# Designing a minibinder for an AlpA family phage regulatory protein

A tryptophan stands out from a helix of our target, an AlpA family phage regulatory protein from Enterobacterales, on a surface rich in arginines. Every structure and every effect on binding described here is predicted by computation, not measured.

Target sequence: MTLKTYPITGHARPRATADFLQVSTVTLWRWEKNNPEFPKSTRISKRVTVYDAQEIRQWVKAQSSDADK

Starting binder, 94 residues: MSKKERIRLYERIAEVLMEAINIIQDNPDMSDKEIIRINEKVAEALEDLGALRLAREFRRALRKFRKGKISADEFIARTHALISAVFPKIDALQ

The predicted pose of the binder on its target:
Amino acid sequence: MTLKTYPITGHARPRATADFLQVSTVTLWRWEKNNPEFPKSTRISKRVTVYDAQEIRQWVKAQSSDADK
Amino acid sequence: MSKKERIRLYERIAEVLMEAINIIQDNPDMSDKEIIRINEKVAEALEDLGALRLAREFRRALRKFRKGKISADEFIARTHALISAVFPKIDALQ
């Protein structure tokens, strides 16, 4: 049995997000930089940048629909 | 060096530079002294990969951070700029 550790809602750090997406942090950064529909990270305090986990999950779902088409 | 080997080298360089950012973002309570110490190892890794110009630029940014001339956020931004400079080289090699 595999438990998901990535949040359903709330904020997630870039490394956790990259792990959830099964990509490197470099690839995650490139996706955000180059793809305007990819969720944008937010700086919530000094040195801390996060993604919205709901937006990341919604983006993943949208990619599955696009791949089918 | 083959095209594939060159691409992998640039990818490795980008990964090493990104680790500088990951360390800070994963450890927001890390002291500036610890950030500097760990990022000296990042600079050494860049040199070991032969990325001497990037390592020089990275060390310059790290020195400015150590001296208080730029913030940790500015150091992160400069490191992102170095990463951005790597990808055109990869794209050109396709």

The binder's helices 1 and 4 meet that tryptophan, Trp29, and its neighbours. Helix 1 also reaches target Arg13 and Arg15, while several binder segments surround Arg47 in a target loop. All mutations are in the binder, and each design is built on and compared with the baseline, the best design so far.

## Around the target's Arg47

What happens with I24E and A72M? Predicted binding is weaker. Binder Ile24 in helix 1 and Ala72 in helix 4 originally rest against target Arg47. The variant cannot be placed reliably, so there is no evidence that the glutamate pairs with that arginine.

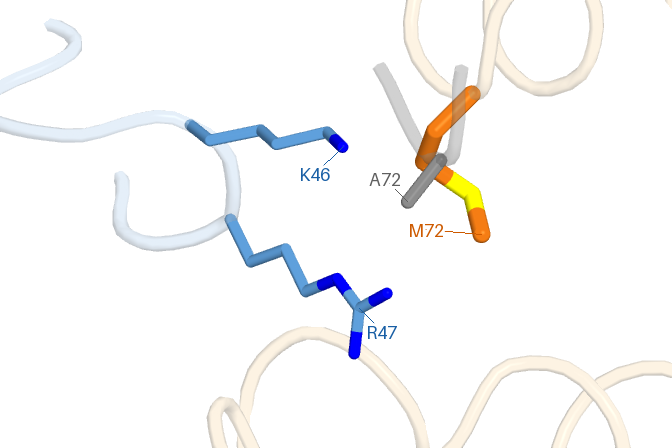
A72M beside target Lys46 and Arg47, with the old side chain gray, the new one orange and target residues blue. Only one of the repeated predictions is pictured each time, with dashes for its possible hydrogen bonds; only those that persist from model to model count as bonds in the text.

How about E15I and I24Y, both in helix 1? Predicted affinity decreases. Position 15 still only grazes target Val26, and the tyrosine still lies against target Arg47. Binder Asn27 gains a backbone hydrogen bond to Arg47, but binder Ala72 and Asp73 lose contacts with it, and Asp73 stops packing against target Arg43. The larger ring may displace helix 4.

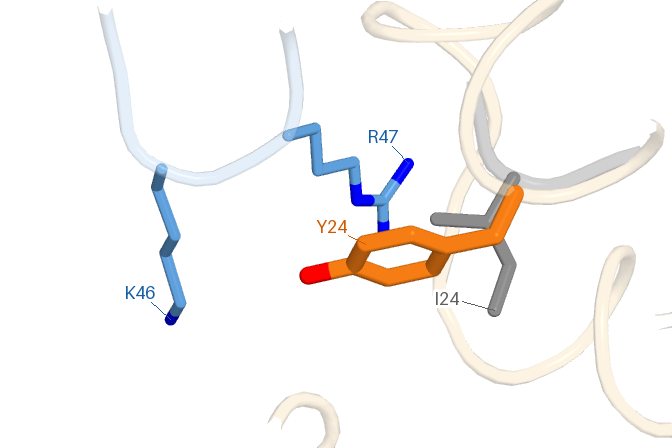
I24Y beside target Lys46 and Arg47.

## The target's Trp29 and its surroundings

What do H80F and F87T do in helix 4? Predicted affinity increases, and this becomes the baseline. Phenylalanine at 80 gives up histidine's hydrogen bond to target Trp29 but keeps the packing, suggesting that a nonpolar ring suffices. Threonine at 87 retains target Arg30 and releases target Val26, which binder Ala14 now touches. Neither mutation can be credited alone.

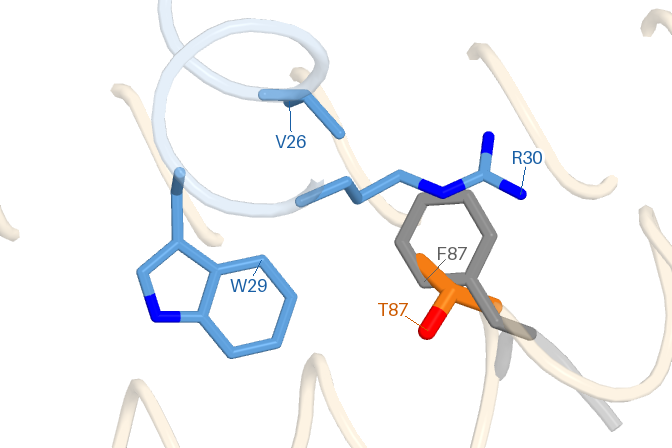
F87T with target Val26, Trp29 and Arg30.

Where do M18N and S84W take us? Predicted binding is much weaker. In the baseline, binder Met18 spans target Thr25, Val26 and Trp29, and binder Ser84 hydrogen-bonds to target Lys33. No dependable complex emerges, but a short polar asparagine seems ill suited to methionine's job, and tryptophan may crowd serine's site.

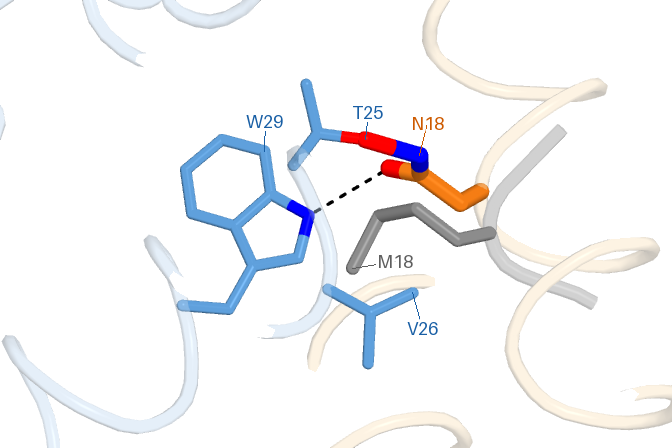
M18N with target Thr25, Val26 and Trp29.

And D29A with F80S? Predicted affinity is far lower, and the binder's placement is uncertain. Its loop residue Asp29 hardly reaches target Arg47 to begin with, so removing the ring that covers target Trp29 is the likelier cause.

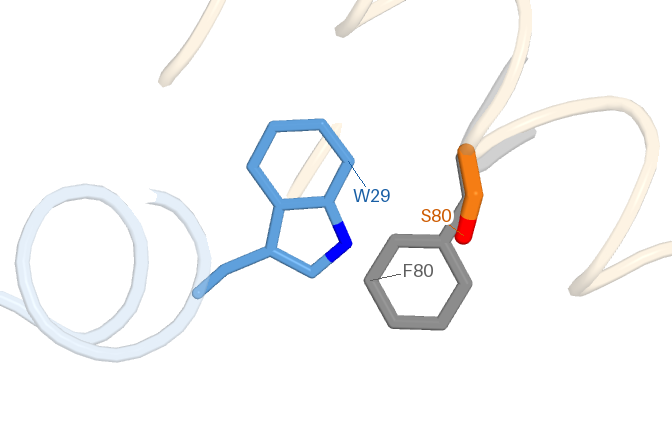
F80S beside target Trp29.

What if we combine E15M, E19W, I83Y and I90W? Predicted affinity decreases sharply. The mutations remove binder Glu19's salt bridge to target Arg15, enlarge binder Ile83 against target Trp29, and alter glancing contacts with target Val26 and Arg30. Without a trustworthy structure, we cannot separate lost charge from added bulk.

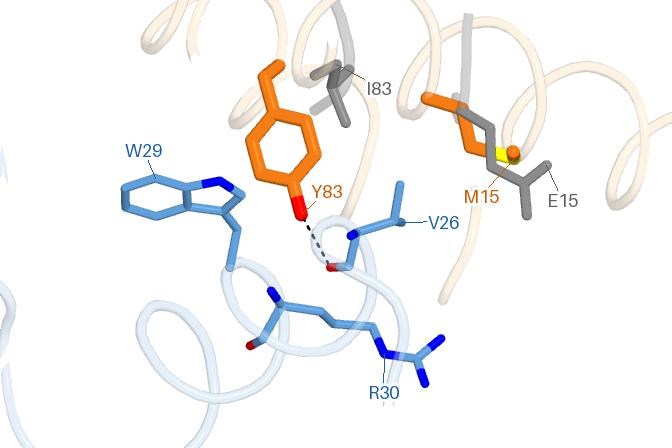
I83Y and E15M near target Val26, Trp29 and Arg30.

## From the target's Arg13 to its Arg43

How does P28D with D73M fare? Predicted binding is weaker. In the binder's loop, the new aspartate stays against target Val48 and trades a backbone hydrogen bond to target Arg47 for a salt bridge to target Arg13. Methionine at 73 still touches target Arg43 but loses both the salt bridge to it and the hydrogen bond to Arg47's backbone. Those losses plausibly outweigh the new pairing.

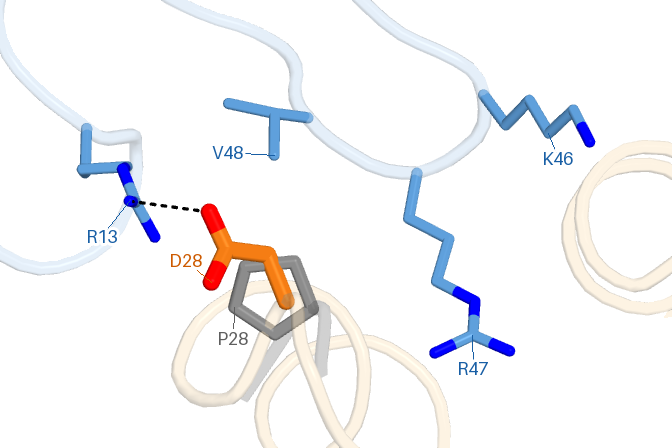
P28D with target Arg13, Lys46, Arg47 and Val48.

What follows from A14F, E15L, M18W and D26Y along helix 1? Predicted affinity is much lower, with no convincing bound arrangement. The first three positions face target Val26 in the baseline, where two new rings may not fit. Tyrosine also removes the charge that pairs binder Asp26 with target Arg15.

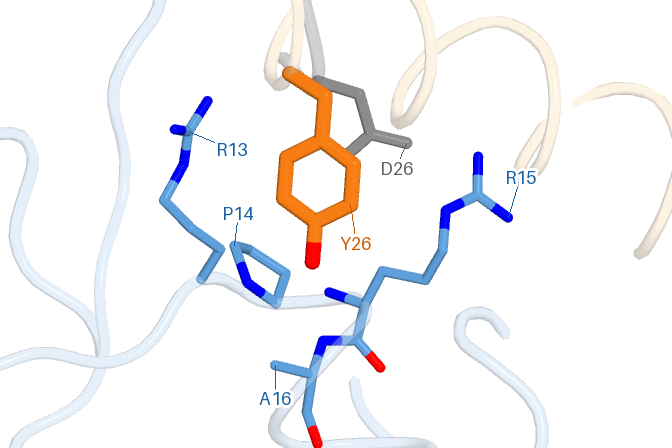
D26Y, overlaid on the baseline's pose, near target Arg13, Pro14 and Arg15.

What about I24L, Q25A, I83M and T87Q? Predicted binding is far weaker. The original residues contact target Arg47, Arg13, Trp29 and Arg30, respectively. Their replacements cannot be located with confidence, and the contacts do not single out a cause.

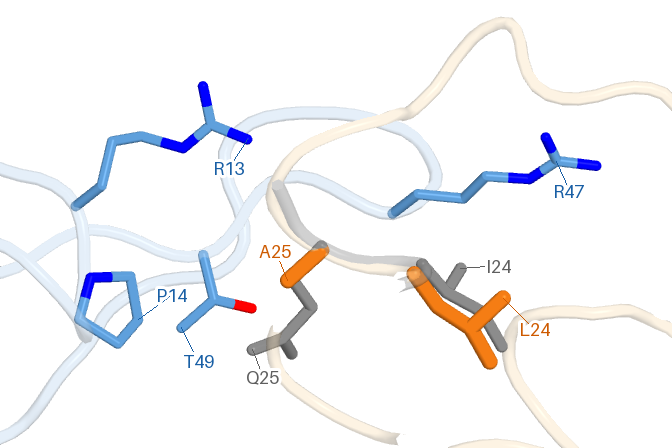
Q25A and I24L, overlaid on the baseline's pose, near target Arg13, Pro14 and Arg47.

How do N22Y, Q25Y, P28L and D73P act together? Predicted affinity decreases greatly, leaving the complex uncertain. Binder Asn22 normally hydrogen-bonds to target Thr25, while positions 25 and 28 make backbone hydrogen bonds to target Arg13 and Arg47. Proline at 73 removes the charge facing target Arg43 and may also distort helix 4.

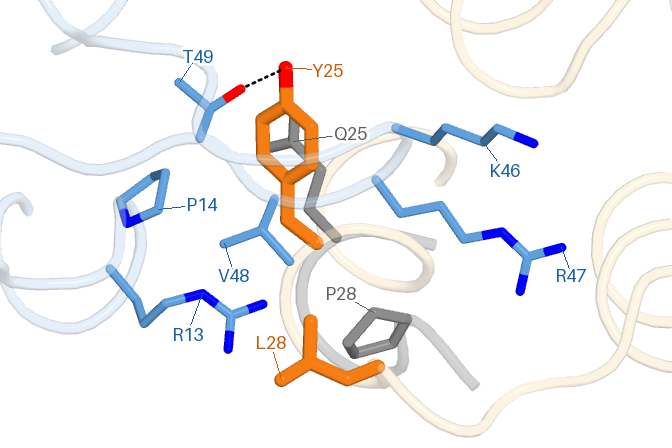
Q25Y and P28L near target Arg13, Pro14, Arg47 and Val48.

What comes of I24F and D73N? Predicted binding is much weaker. Phenylalanine stays against target Arg47, but binder Pro28 and Ala72 lose their contacts there, while binder Gln25 gains one with target Pro14. Asparagine touches and hydrogen-bonds to target Arg43, yet loses aspartate's salt bridge and its bond to Arg47's backbone. Similar shape seems not to replace charge, though the new ring may share the blame.

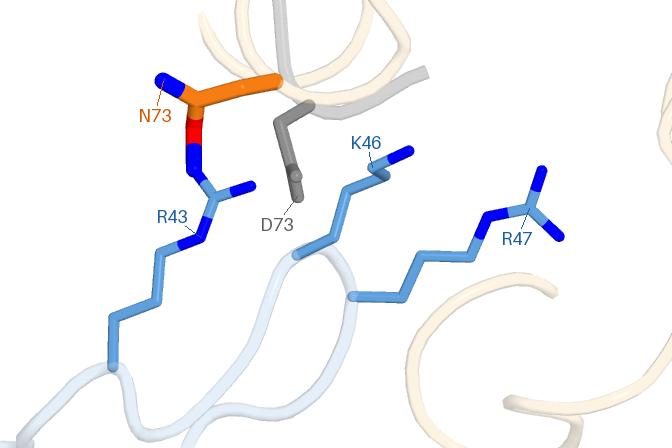
D73N with target Arg43, Lys46 and Arg47.

Now what of M30Q, I35E, A72D and D73Y? Predicted affinity is far lower. Position 30 keeps its backbone hydrogen bond to target Arg47, both new acids form salt bridges to that arginine, and the aspartate also touches target Lys46. Tyrosine at 73, however, keeps only the packing against target Arg43. Extra salt bridges apparently cannot offset losing binder Asp73, and glutamate at 35 may unsettle helix 2.

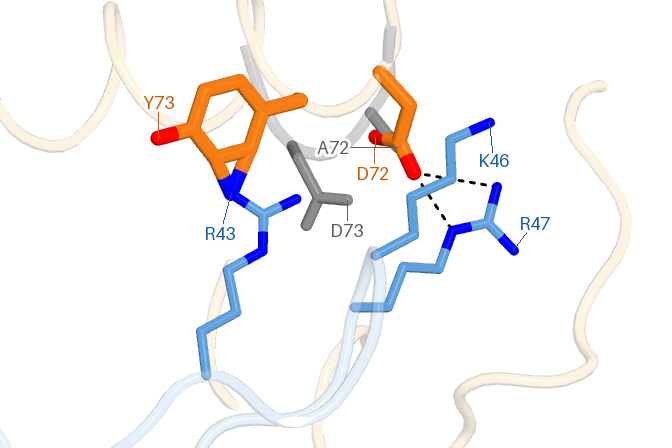
D73Y and A72D with target Arg43, Lys46 and Arg47.

## Along the binder's helix 4

What do we get from A77D and T87Y? Predicted binding is stronger, and both carry forward into the baseline. Binder Ala77 has no lasting target contact, whereas aspartate forms a salt bridge to target Arg43. Tyrosine extends position 87's reach from target Arg30 to Val26 and Trp29 as well. Either gain could outweigh the contacts that binder Ala14 and Pro28 lose.

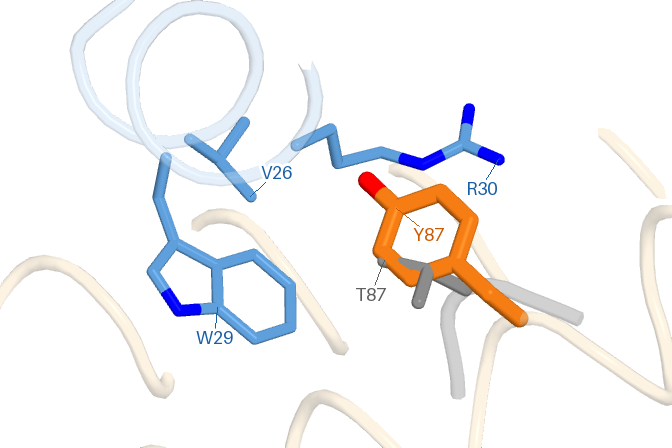
T87Y with target Val26, Trp29 and Arg30.

How does the binder respond to I83M and S84D? Predicted affinity decreases steeply. Methionine adds target Val26 to isoleucine's contact with Trp29, while aspartate touches Trp29 and turns serine's hydrogen bond to target Lys33 into a salt bridge. These local gains do not explain the result, although binder Asp73's lost bond to the backbone of target Arg47 may contribute.

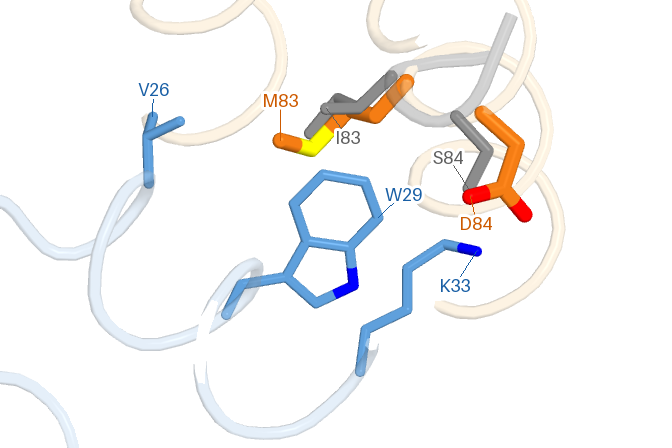
I83M and S84D with target Val26, Trp29 and Lys33.

## Across the binder's helices

What if S84D comes with Q25R instead? Predicted affinity is about the same, so the baseline stands. Aspartate again engages target Trp29 and Lys33, and arginine settles against target Pro14, which glutamine only brushes. A new salt bridge evidently guarantees no gain.

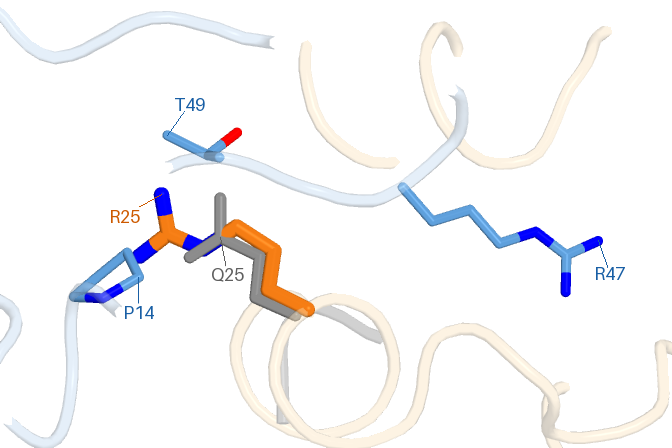
Q25R near target Pro14, Arg47 and Thr49.

And A20G, Q25R, I35V and I83M together? Predicted affinity is higher, making this the baseline. Arginine rests on target Pro14 and makes a backbone hydrogen bond to target Arg13, and methionine covers target Val26 as well as Trp29. Position 20 still lacks a steady target contact, position 35 still skims target Arg47, and binder Ser84 loses its bond to target Lys33. Broader packing may help, but Q25R and I83M each appear in discarded designs too, so context seems to matter.

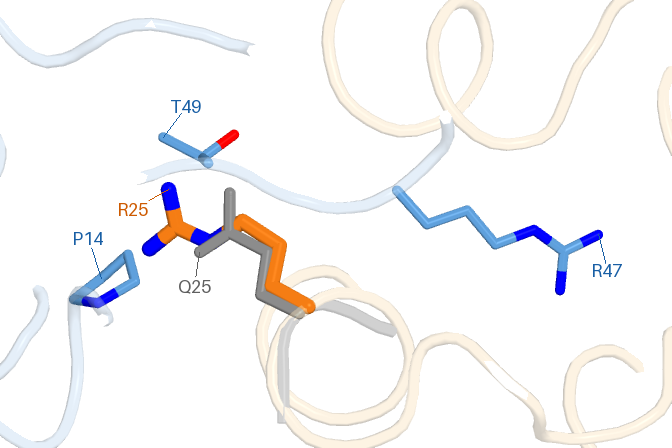
Q25R beside target Pro14, Arg47 and Thr49.

What is the effect of E15L, D26E, F80I and Y87G? Predicted binding is far weaker, and no reliable complex is modelled. Position 15 is peripheral, and glutamate at 26 preserves the charge facing target Arg15. Removing both binder rings from target Trp29 is the more plausible cause.

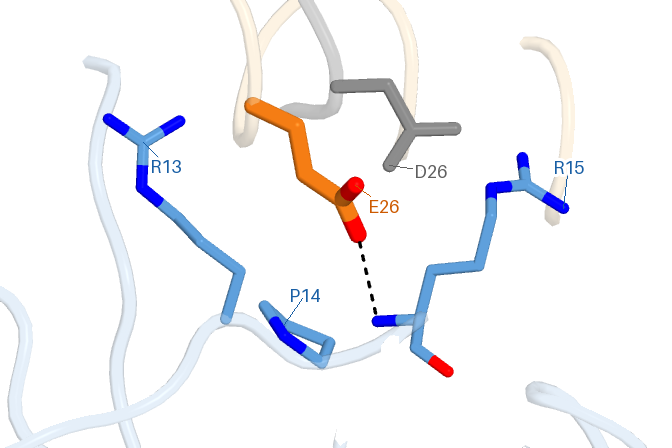
D26E near target Arg13, Pro14 and Arg15.

How do R53E and A72S compare? Predicted affinity is essentially unchanged, and neither is kept. Position 53 in helix 3 has no stable target contact either way. Serine keeps alanine's packing against target Arg47 and adds a hydrogen bond, and binder Pro28 regains its backbone bond there, without evident benefit.

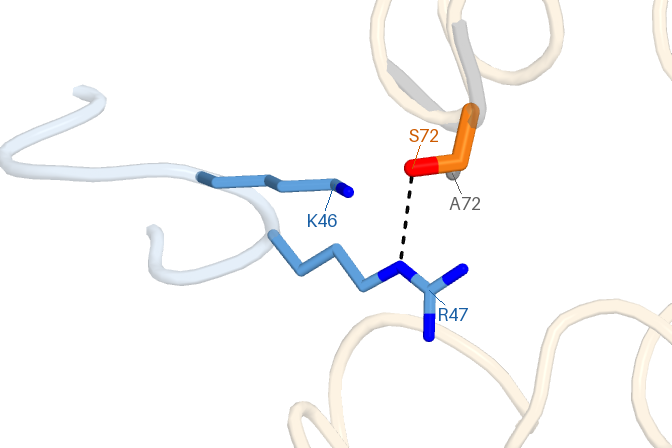
A72S beside target Lys46 and Arg47.

## The whole interface

The best design carries A20G, Q25R, I35V, A77D, H80F, I83M and F87Y relative to the start. Its predicted binding is much stronger, and its interface is modelled with confidence.

Final sequence: MSKKERIRLYERIAEVLMEGINIIRDNPDMSDKEVIRINEKVAEALEDLGALRLAREFRRALRKFRKGKISADEFIDRTFALMSAVYPKIDALQ

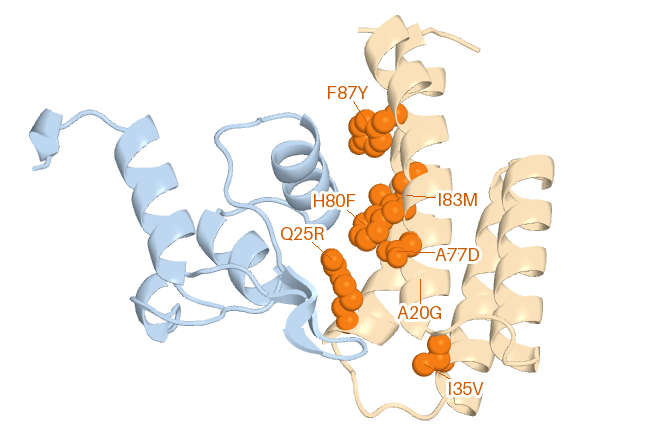
The final complex, with the target pale blue, the binder pale orange and side chains that differ from the start as orange spheres.

So what does this target want? The predictions favor a largely nonpolar cover over its Val26 and Trp29: flexible methionines at binder positions 18 and 83, and aromatic rings at 80 and 87. They also favor acids facing its arginines, with binder Asp26 at target Arg15, Asp32 at Arg47, Asp73 and Asp77 at Arg43, and Asp91 at Arg30. Binder Asn22 supplies a hydrogen bond to target Thr25, while binder Ile24 and Arg25 rest against target Arg47 and Pro14.

Because the mutations come in groups, the cautions are inferences. Every design that replaces binder Met18, Ile24, Asp26, Asp73 or Phe80 has lower predicted affinity. The predictions argue against crowding helix 1 with large rings, uncovering the target's tryptophan, or adding salt bridges at the expense of binder Asp73.